# Side-chain substitutions in a minibinder against an ester cyclase

The site on this ester cyclase, from the Rhizobium/Agrobacterium group, posed a problem of mixed chemistry. Its strands presented aliphatic and aromatic side chains alongside polar and charged ones, so a binder had to cover nonpolar surface while accommodating groups that are costly to remove from water.

Target sequence: MSDHKKAIVRKLIEEVQVGGNYAVFDALMHPDFIDHTPTPGFAPDRDSVRAFYRAFHASFSEPVCEIDFQTAEGDLVTTRKVYSVTHTGAFNGIPPTGRRITFDVIDVLKIEGEFITAHWGILNLMKIVAQIS

Starting binder sequence: MKTLTELADEAIAEGWSFPRILILLFELAGKLESPELMEILDEAYEKWKPADAALRAERRRRR

The two are predicted to dock like this:
């Protein structure tokens, strides 16, 4: 039960966020998905999150993600994770630096059946900007 | 006005699950001045984990 929902979240991380497999994004993310904490400048819907992932992958390459912990209750999975990426494209007006950087994320994903239907999370943008400035 | 740390502490004492605590804090963060949100969330987890374990142990003794 909770192991299945945690596995769905790990599949999103490994196949999509790390692997760049957007067919898997389309299979996992429910059409009615809503991001309750959208990145500034992006709408909360599935297509807008997809666009954010593509923009991020355009700016950063060779992603690796280490999961620190996951917790679960009902349909909700919390994941704390650390990404490492290389700054190979323009980001936030900053031209590529080639630097390898790390940043932490903690988020909650709601899983209904086989689909991800909602997200709450925090991206420490200032930590990213500090490493590439 | 309660800080995010105070709200997390209260939710932990009330036996909330960690995803539920996080959803509360995420929805409030934009309306509260919190200088180090990620540190607050990490500290909440470190407090929640042993409290949850103690609560589960207490429930087992009552059964």

The 63-residue binder met the site mainly through its second and third helices. Each round compared one substitution with the parent sequence, meaning the best design up to that point. All structures, and all gains, losses and neutral effects, were estimated by computation rather than measured.

Round 1. F26Y added a hydroxyl to binder Phe26, which lay in helix 2 against target Ile106, Trp120, Gly121 and Ile122. The variant's affinity was estimated to be far lower than that of the parent sequence. No reliable binding arrangement emerged. The hydroxyl may have been hard to accommodate in these largely nonpolar surroundings, where it would need both space and a hydrogen-bond partner.

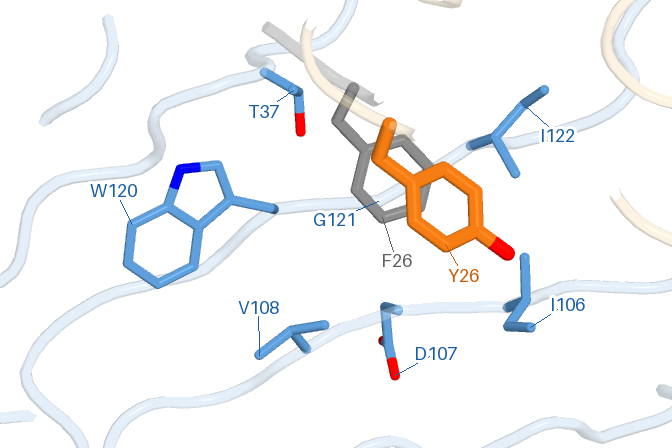
F26Y laid onto the parent's pose, with the old side chain gray, the new one orange and target residues, including Ile106, Trp120 and Ile122, blue. The close-ups each come from a single predicted structure, whose polar contacts are dashed; some don't hold up in repeat predictions, and the text doesn't count them.

Round 2. L22A shortened binder Leu22, a helix 2 residue touching target Thr78, Ile106 and Val108. The variant was predicted to bind far better and became the parent sequence. Ala22 only grazed Thr78 and Val108, and binder Phe18 lost contact with Ile106, but binder Pro19, Glu27 and Asp42 gained packing against target Ala72, Trp120 and Arg80, respectively. Leucine had probably crowded the interface and kept its neighbors from settling.

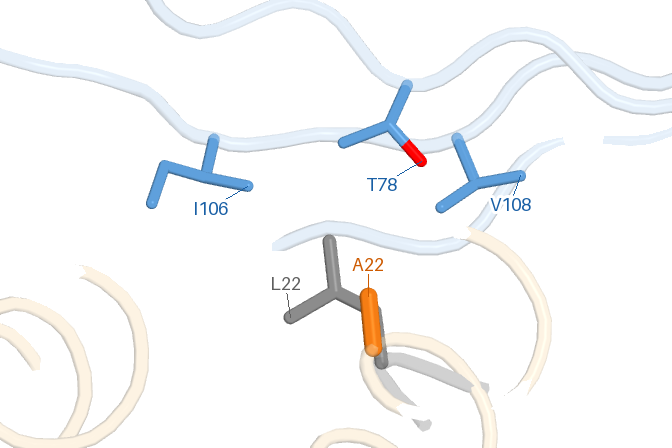
L22A with target Thr78, Ile106 and Val108.

Round 3. M38F replaced binder Met38, which rested from helix 3 on target Asp104, Val105 and Ile106. In the model, the substitution seemed to leave complex formation essentially unaffected, and it was not retained. Phe38 kept those contacts and also reached target Ile122, suggesting that either large hydrophobic side chain could cover this patch.

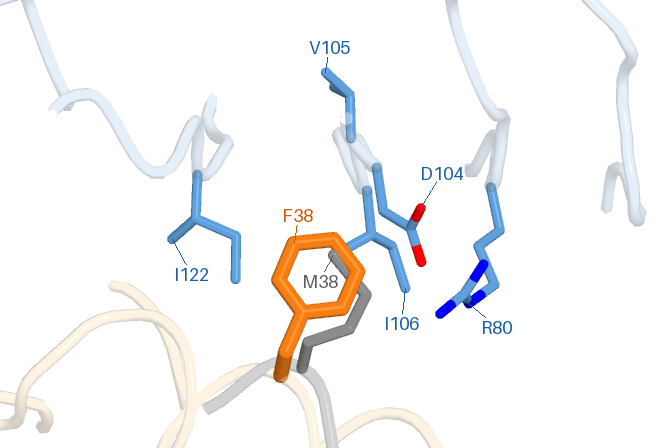
M38F with target Asp104, Val105, Ile106 and Ile122.

Round 4. F18A removed the ring of binder Phe18, which lay in helix 2 against target Phe69 and Thr78. The prediction classed the variant as strongly affinity-lowering. The binder could not be placed with confidence, plausibly because a methyl group could not replace the broad packing surface of the ring.

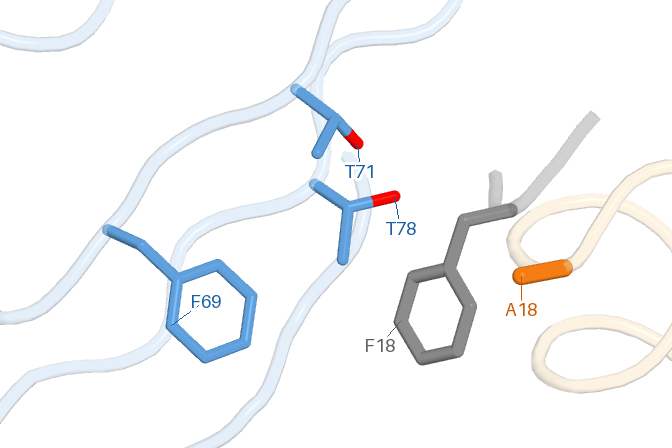
F18A with target Phe69, Thr71 and Thr78.

Round 5. S17F altered binder Ser17, a loop residue that touched and hydrogen-bonded to target Glu73. Estimated affinity fell far below that of the parent sequence. The model gave no dependable complex, but a bulky nonpolar ring was probably a poor neighbor for a carboxylate, which favors water or polar partners.

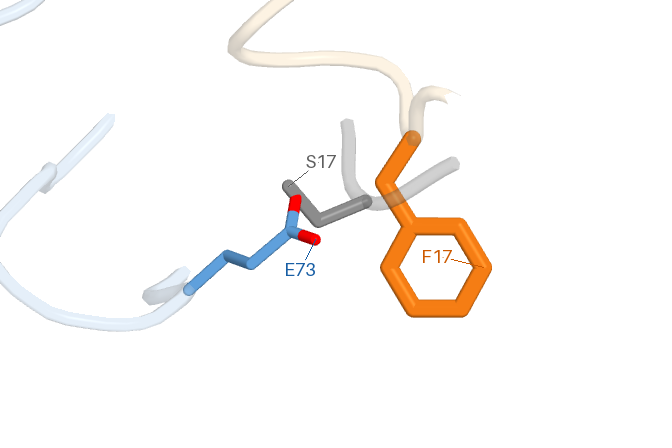
S17F with target Glu73.

Round 6. Y45F removed the hydroxyl from binder Tyr45 in helix 3, a residue in contact with target Phe69 and Thr71. The variant was predicted to bind far worse. Phe45 met target Ile106 instead, while binder Pro19 exchanged target Ala72 for Glu73. These changes suggested a shifted binding arrangement, although no hydrogen bond to the target explained why the hydroxyl mattered.

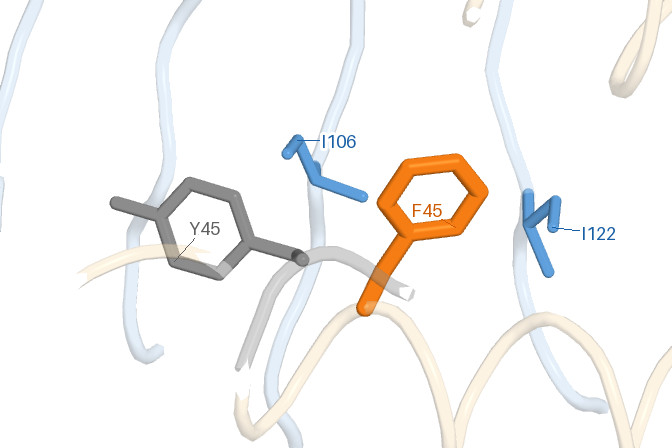
Y45F with target Ile106 and Ile122, the parent binder laid onto the new pose.

Round 7. D42E lengthened binder Asp42 in helix 3, which lay against target Arg80 and formed a salt bridge with it. Relative to the parent sequence, the substitution seemed to disfavor the modelled complex. Glu42 kept the salt bridge but came close to target Asp104, and binder Phe18 lost contact with target Phe69. The extra methylene likely carried the carboxylate into repulsion with Asp104.

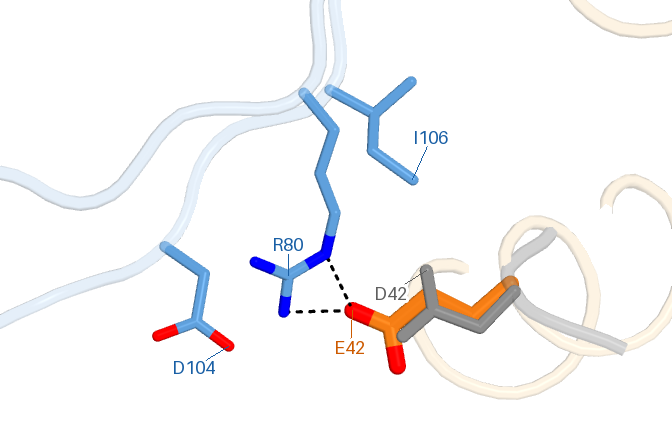
D42E with target Arg80, Asp104 and Ile106.

Round 8. S34M replaced binder Ser34, a helix 3 residue touching Asn124 in a target loop. The variant was computed to be affinity-lowering. Met34 made only marginal contact, with target Ile122, so the longer nonpolar chain apparently found little to bury itself against in this partly polar region.

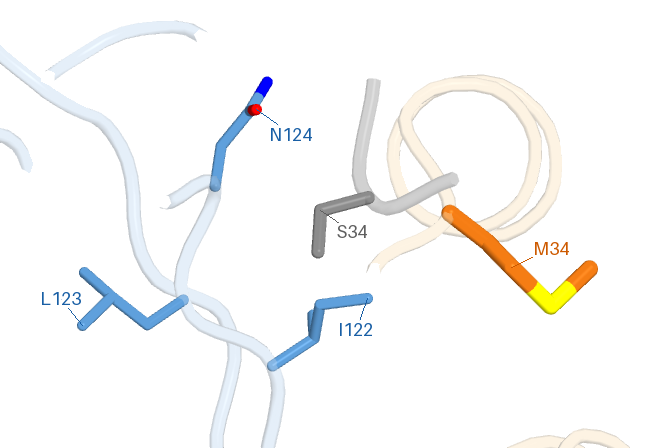
S34M with target Ile122, Leu123 and Asn124.

Round 9. S34D put a carboxylate in place of the same binder serine beside target Asn124. The variant was predicted to bind about as well as the parent sequence, which was kept. Asp34 had no persistent target contact. Together with the methionine result, this suggested that a small, polar side chain mattered more here than the contact with Asn124 itself.

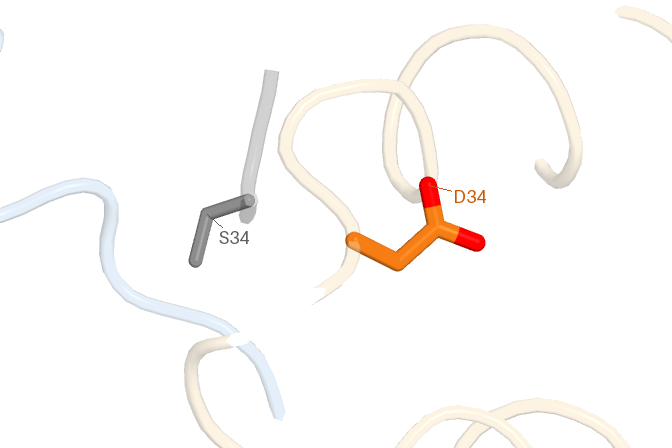
S34D, the parent binder laid onto the new pose, with no target residue near enough to draw.

Round 10. M38D introduced a charge at binder Met38, which covered target Asp104, Val105 and Ile106. In the calculation, the substitution appeared to hinder complex formation. Asp38 formed a hydrogen bond to target Asn124 and a salt bridge with target Lys127, while binder Asp42 lost its packing against target Arg80. The new polar interactions probably did not repay the loss of methionine's packing on the strand.

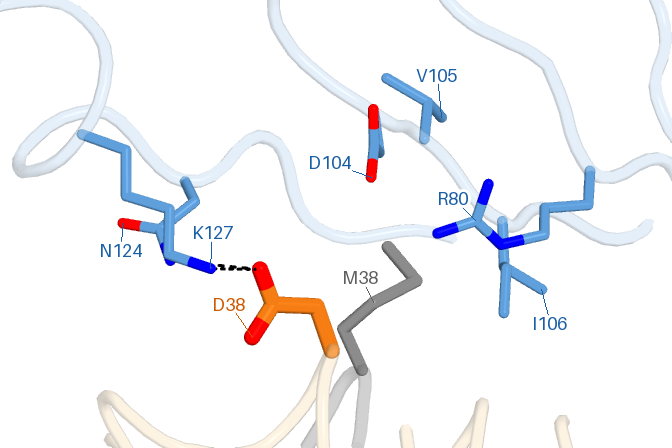
M38D with target Asp104, Val105, Ile106, Asn124 and Lys127.

Round 11. P35D replaced binder Pro35, which sat in helix 3 against target Asn124. The prediction classed the variant as affinity-enhancing, and P35D joined L22A in the parent sequence. Asp35 only brushed target Asn124 and Met126, and packing was lost between binder Asp42 and target Arg80 and between binder Tyr45 and target Thr71. The contacts did not explain the gain. One possibility was that the negative charge suited the beginning of the helix or the vicinity of target Lys127.

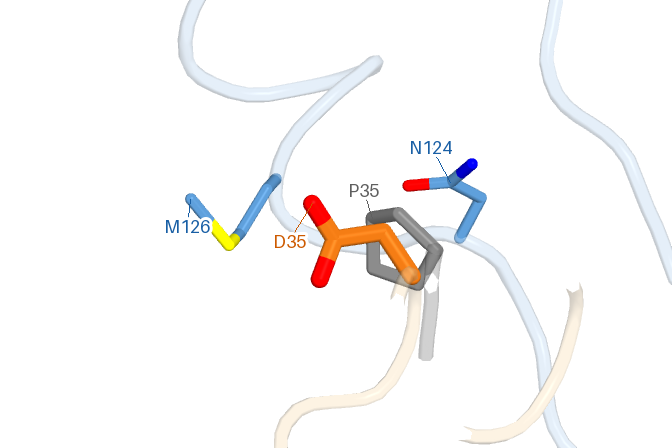
P35D with target Asn124 and Met126.

Round 12. F18L exchanged the ring of binder Phe18, in contact with target Phe69 and Thr78, for a branched aliphatic chain. The variant's affinity was estimated to be much lower than that of the parent sequence. Leu18 touched target Phe69, Thr71 and Thr78, but binder Pro19 lost contact with target Thr71 and Ala72. Taken with F18A, this implied a need for the ring's size or flat shape, beyond hydrophobicity alone.

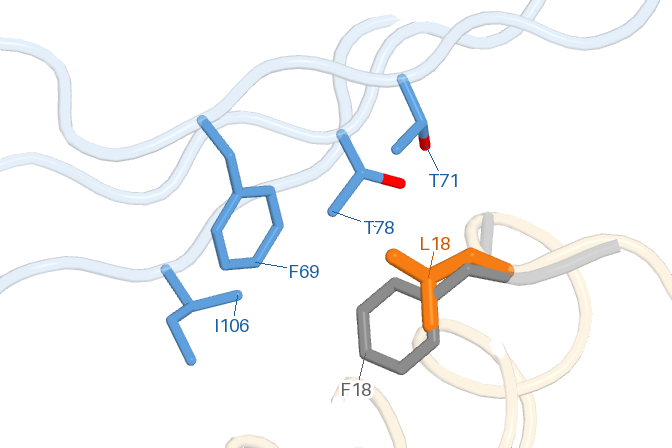
F18L with target Phe69, Thr71 and Thr78.

Round 13. E27F replaced binder Glu27 in helix 2, which lay against target Trp120 and hydrogen-bonded to it. The variant was predicted to bind much worse. Phe27 found no lasting target contact. Binder Pro19 and Phe26 parted from target Ala72 and Asp107, respectively, although binder Arg56 gained a salt bridge with target Glu73. The likely cost was the loss of an acceptor for the tryptophan's indole NH, with no aromatic packing in return.

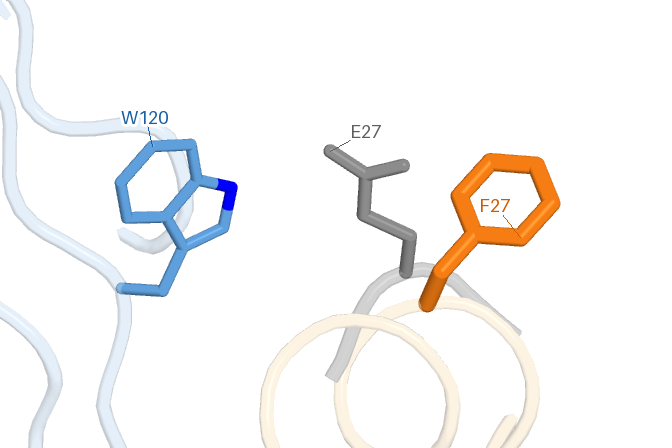
E27F with target Trp120.

Round 14. L55F enlarged binder Leu55, a helix 3 residue without regular target contact. Modelled complex formation seemed largely unchanged, and the substitution was not carried forward. Phe55 also stayed off the interface, which probably accounted for the tolerance, although binder Asp42 regained packing against target Arg80.

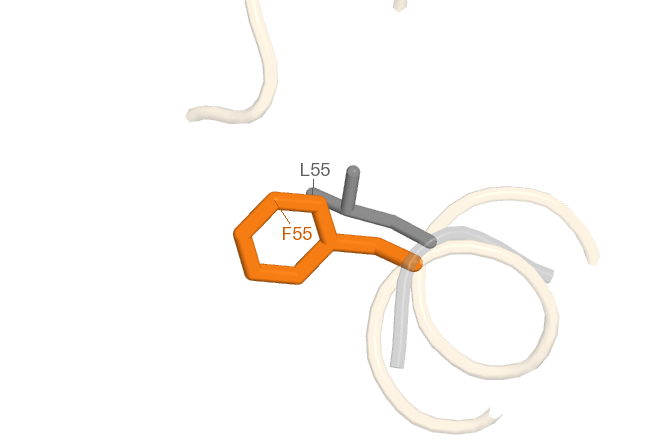
L55F, with no target residue near enough to draw.

Round 15. L28N placed a polar amide at binder Leu28, a helix 2 residue that made no sustained contact with the target. The variant was computed to be affinity-enhancing and became the parent sequence. Asn28 likewise lacked a steady partner, while binder Ser34 gained packing against target Asn124. The benefit was presumably indirect, perhaps arising from altered helix packing or less exposed nonpolar surface.

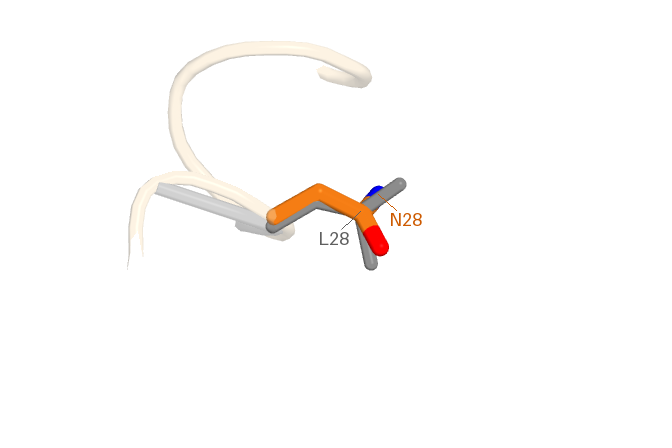
L28N, with no target residue close enough to be shown.

Round 16. I23F introduced a ring at binder Ile23, which sat in helix 2 against target Leu76, Val108 and Trp120. Estimated affinity was lower than that of the parent sequence. Phe23 kept Leu76 and Trp120 but lost Val108, and binder Phe26 exchanged target Ile106 for Val108. Binder Glu27 and Ser34 also lost packing against target Trp120 and Asn124, respectively. The larger side chain apparently displaced its neighbors.

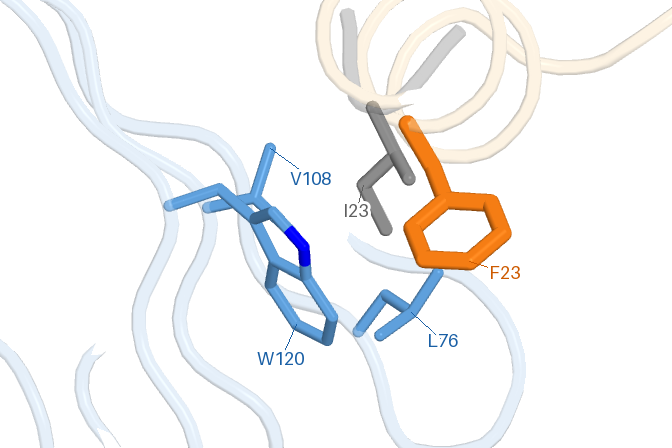
I23F with target Leu76, Val108 and Trp120.

Round 17. M38D was tried again in the updated parent sequence, where binder Met38 touched target Asp104, Val105, Ile106, Ile122 and Asn124. The variant was predicted to bind worse. Asp38 merely grazed Ile106. Binder Asp35 gained a hydrogen bond to Asn124, but binder Phe18 lost target Phe69 and Thr71, and binder Ser34 lost target Ile122. In both backgrounds, a short charged group seemed unable to replace a large hydrophobic one.

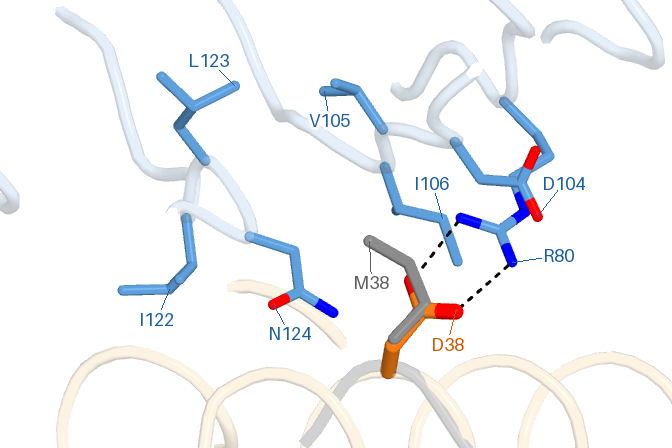
M38D with target Asp104, Val105, Ile106, Ile122 and Asn124.

Round 18. S17R placed a long, cationic side chain at binder Ser17, the hydrogen-bond partner of target Glu73. Relative to the parent sequence, it seemed to have little effect on predicted complex formation, and serine was kept. Arg17 lay against Glu73 without the hydrogen bond, and binder Pro19 and Arg20 also came into contact with that glutamate. Set beside S17F, this suggested that compatibility with the carboxylate mattered more than the particular bond.

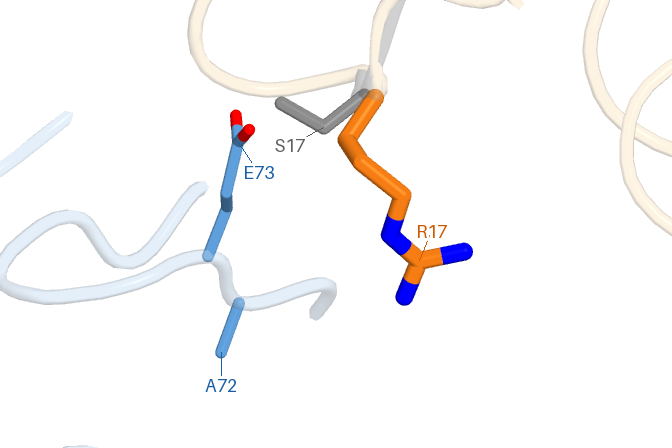
S17R with target Ala72 and Glu73.

The best design overall carried L22A, L28N and P35D. It was predicted to bind far better than the starting design, and its interface was modelled with confidence.

Final binder sequence: MKTLTELADEAIAEGWSFPRIAILLFENAGKLESDELMEILDEAYEKWKPADAALRAERRRRR

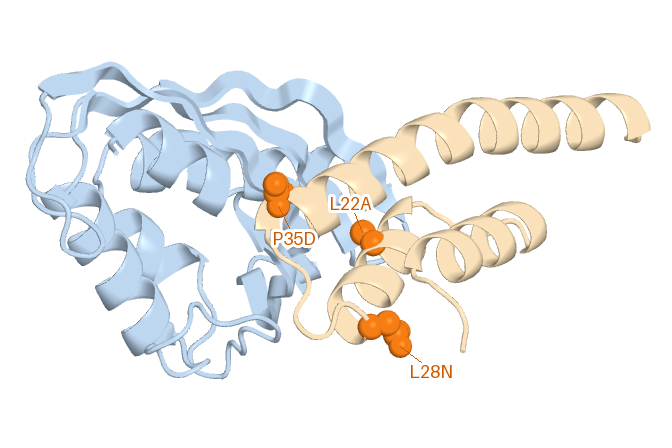
The final complex, with the target pale blue, the binder pale orange and the side chains that differ from the start as orange spheres.

The predictions favored a closely fitted hydrophobic center on binder helix 2. This comprised Phe18 against target Phe69, Thr71 and Thr78, Ile23 against target Leu76, Val108 and Trp120, and Phe26 across target Ile106 and Trp120 to Ile122, with a small residue at binder position 22 apparently letting them settle. On helix 3, they favored methionine or phenylalanine at position 38, over target Asp104 to Ile106, and tyrosine at position 45, beside target Phe69.

Around this center, the predictions favored polar binder residues: serine or arginine at position 17 near target Glu73, glutamate at 27 to hydrogen-bond with target Trp120, and the short aspartate at 42 to pair with target Arg80. Serine or aspartate suited binder position 34, aspartate suited 35, and asparagine suited 28, away from the interface. The binder changes that the predictions disfavored were extra bulk at 22 or 23, loss of the ring at 18, a hydroxyl added at 26 or removed at 45, aspartate at 38, a longer acid at 42, and large nonpolar side chains at 17, 27 or 34.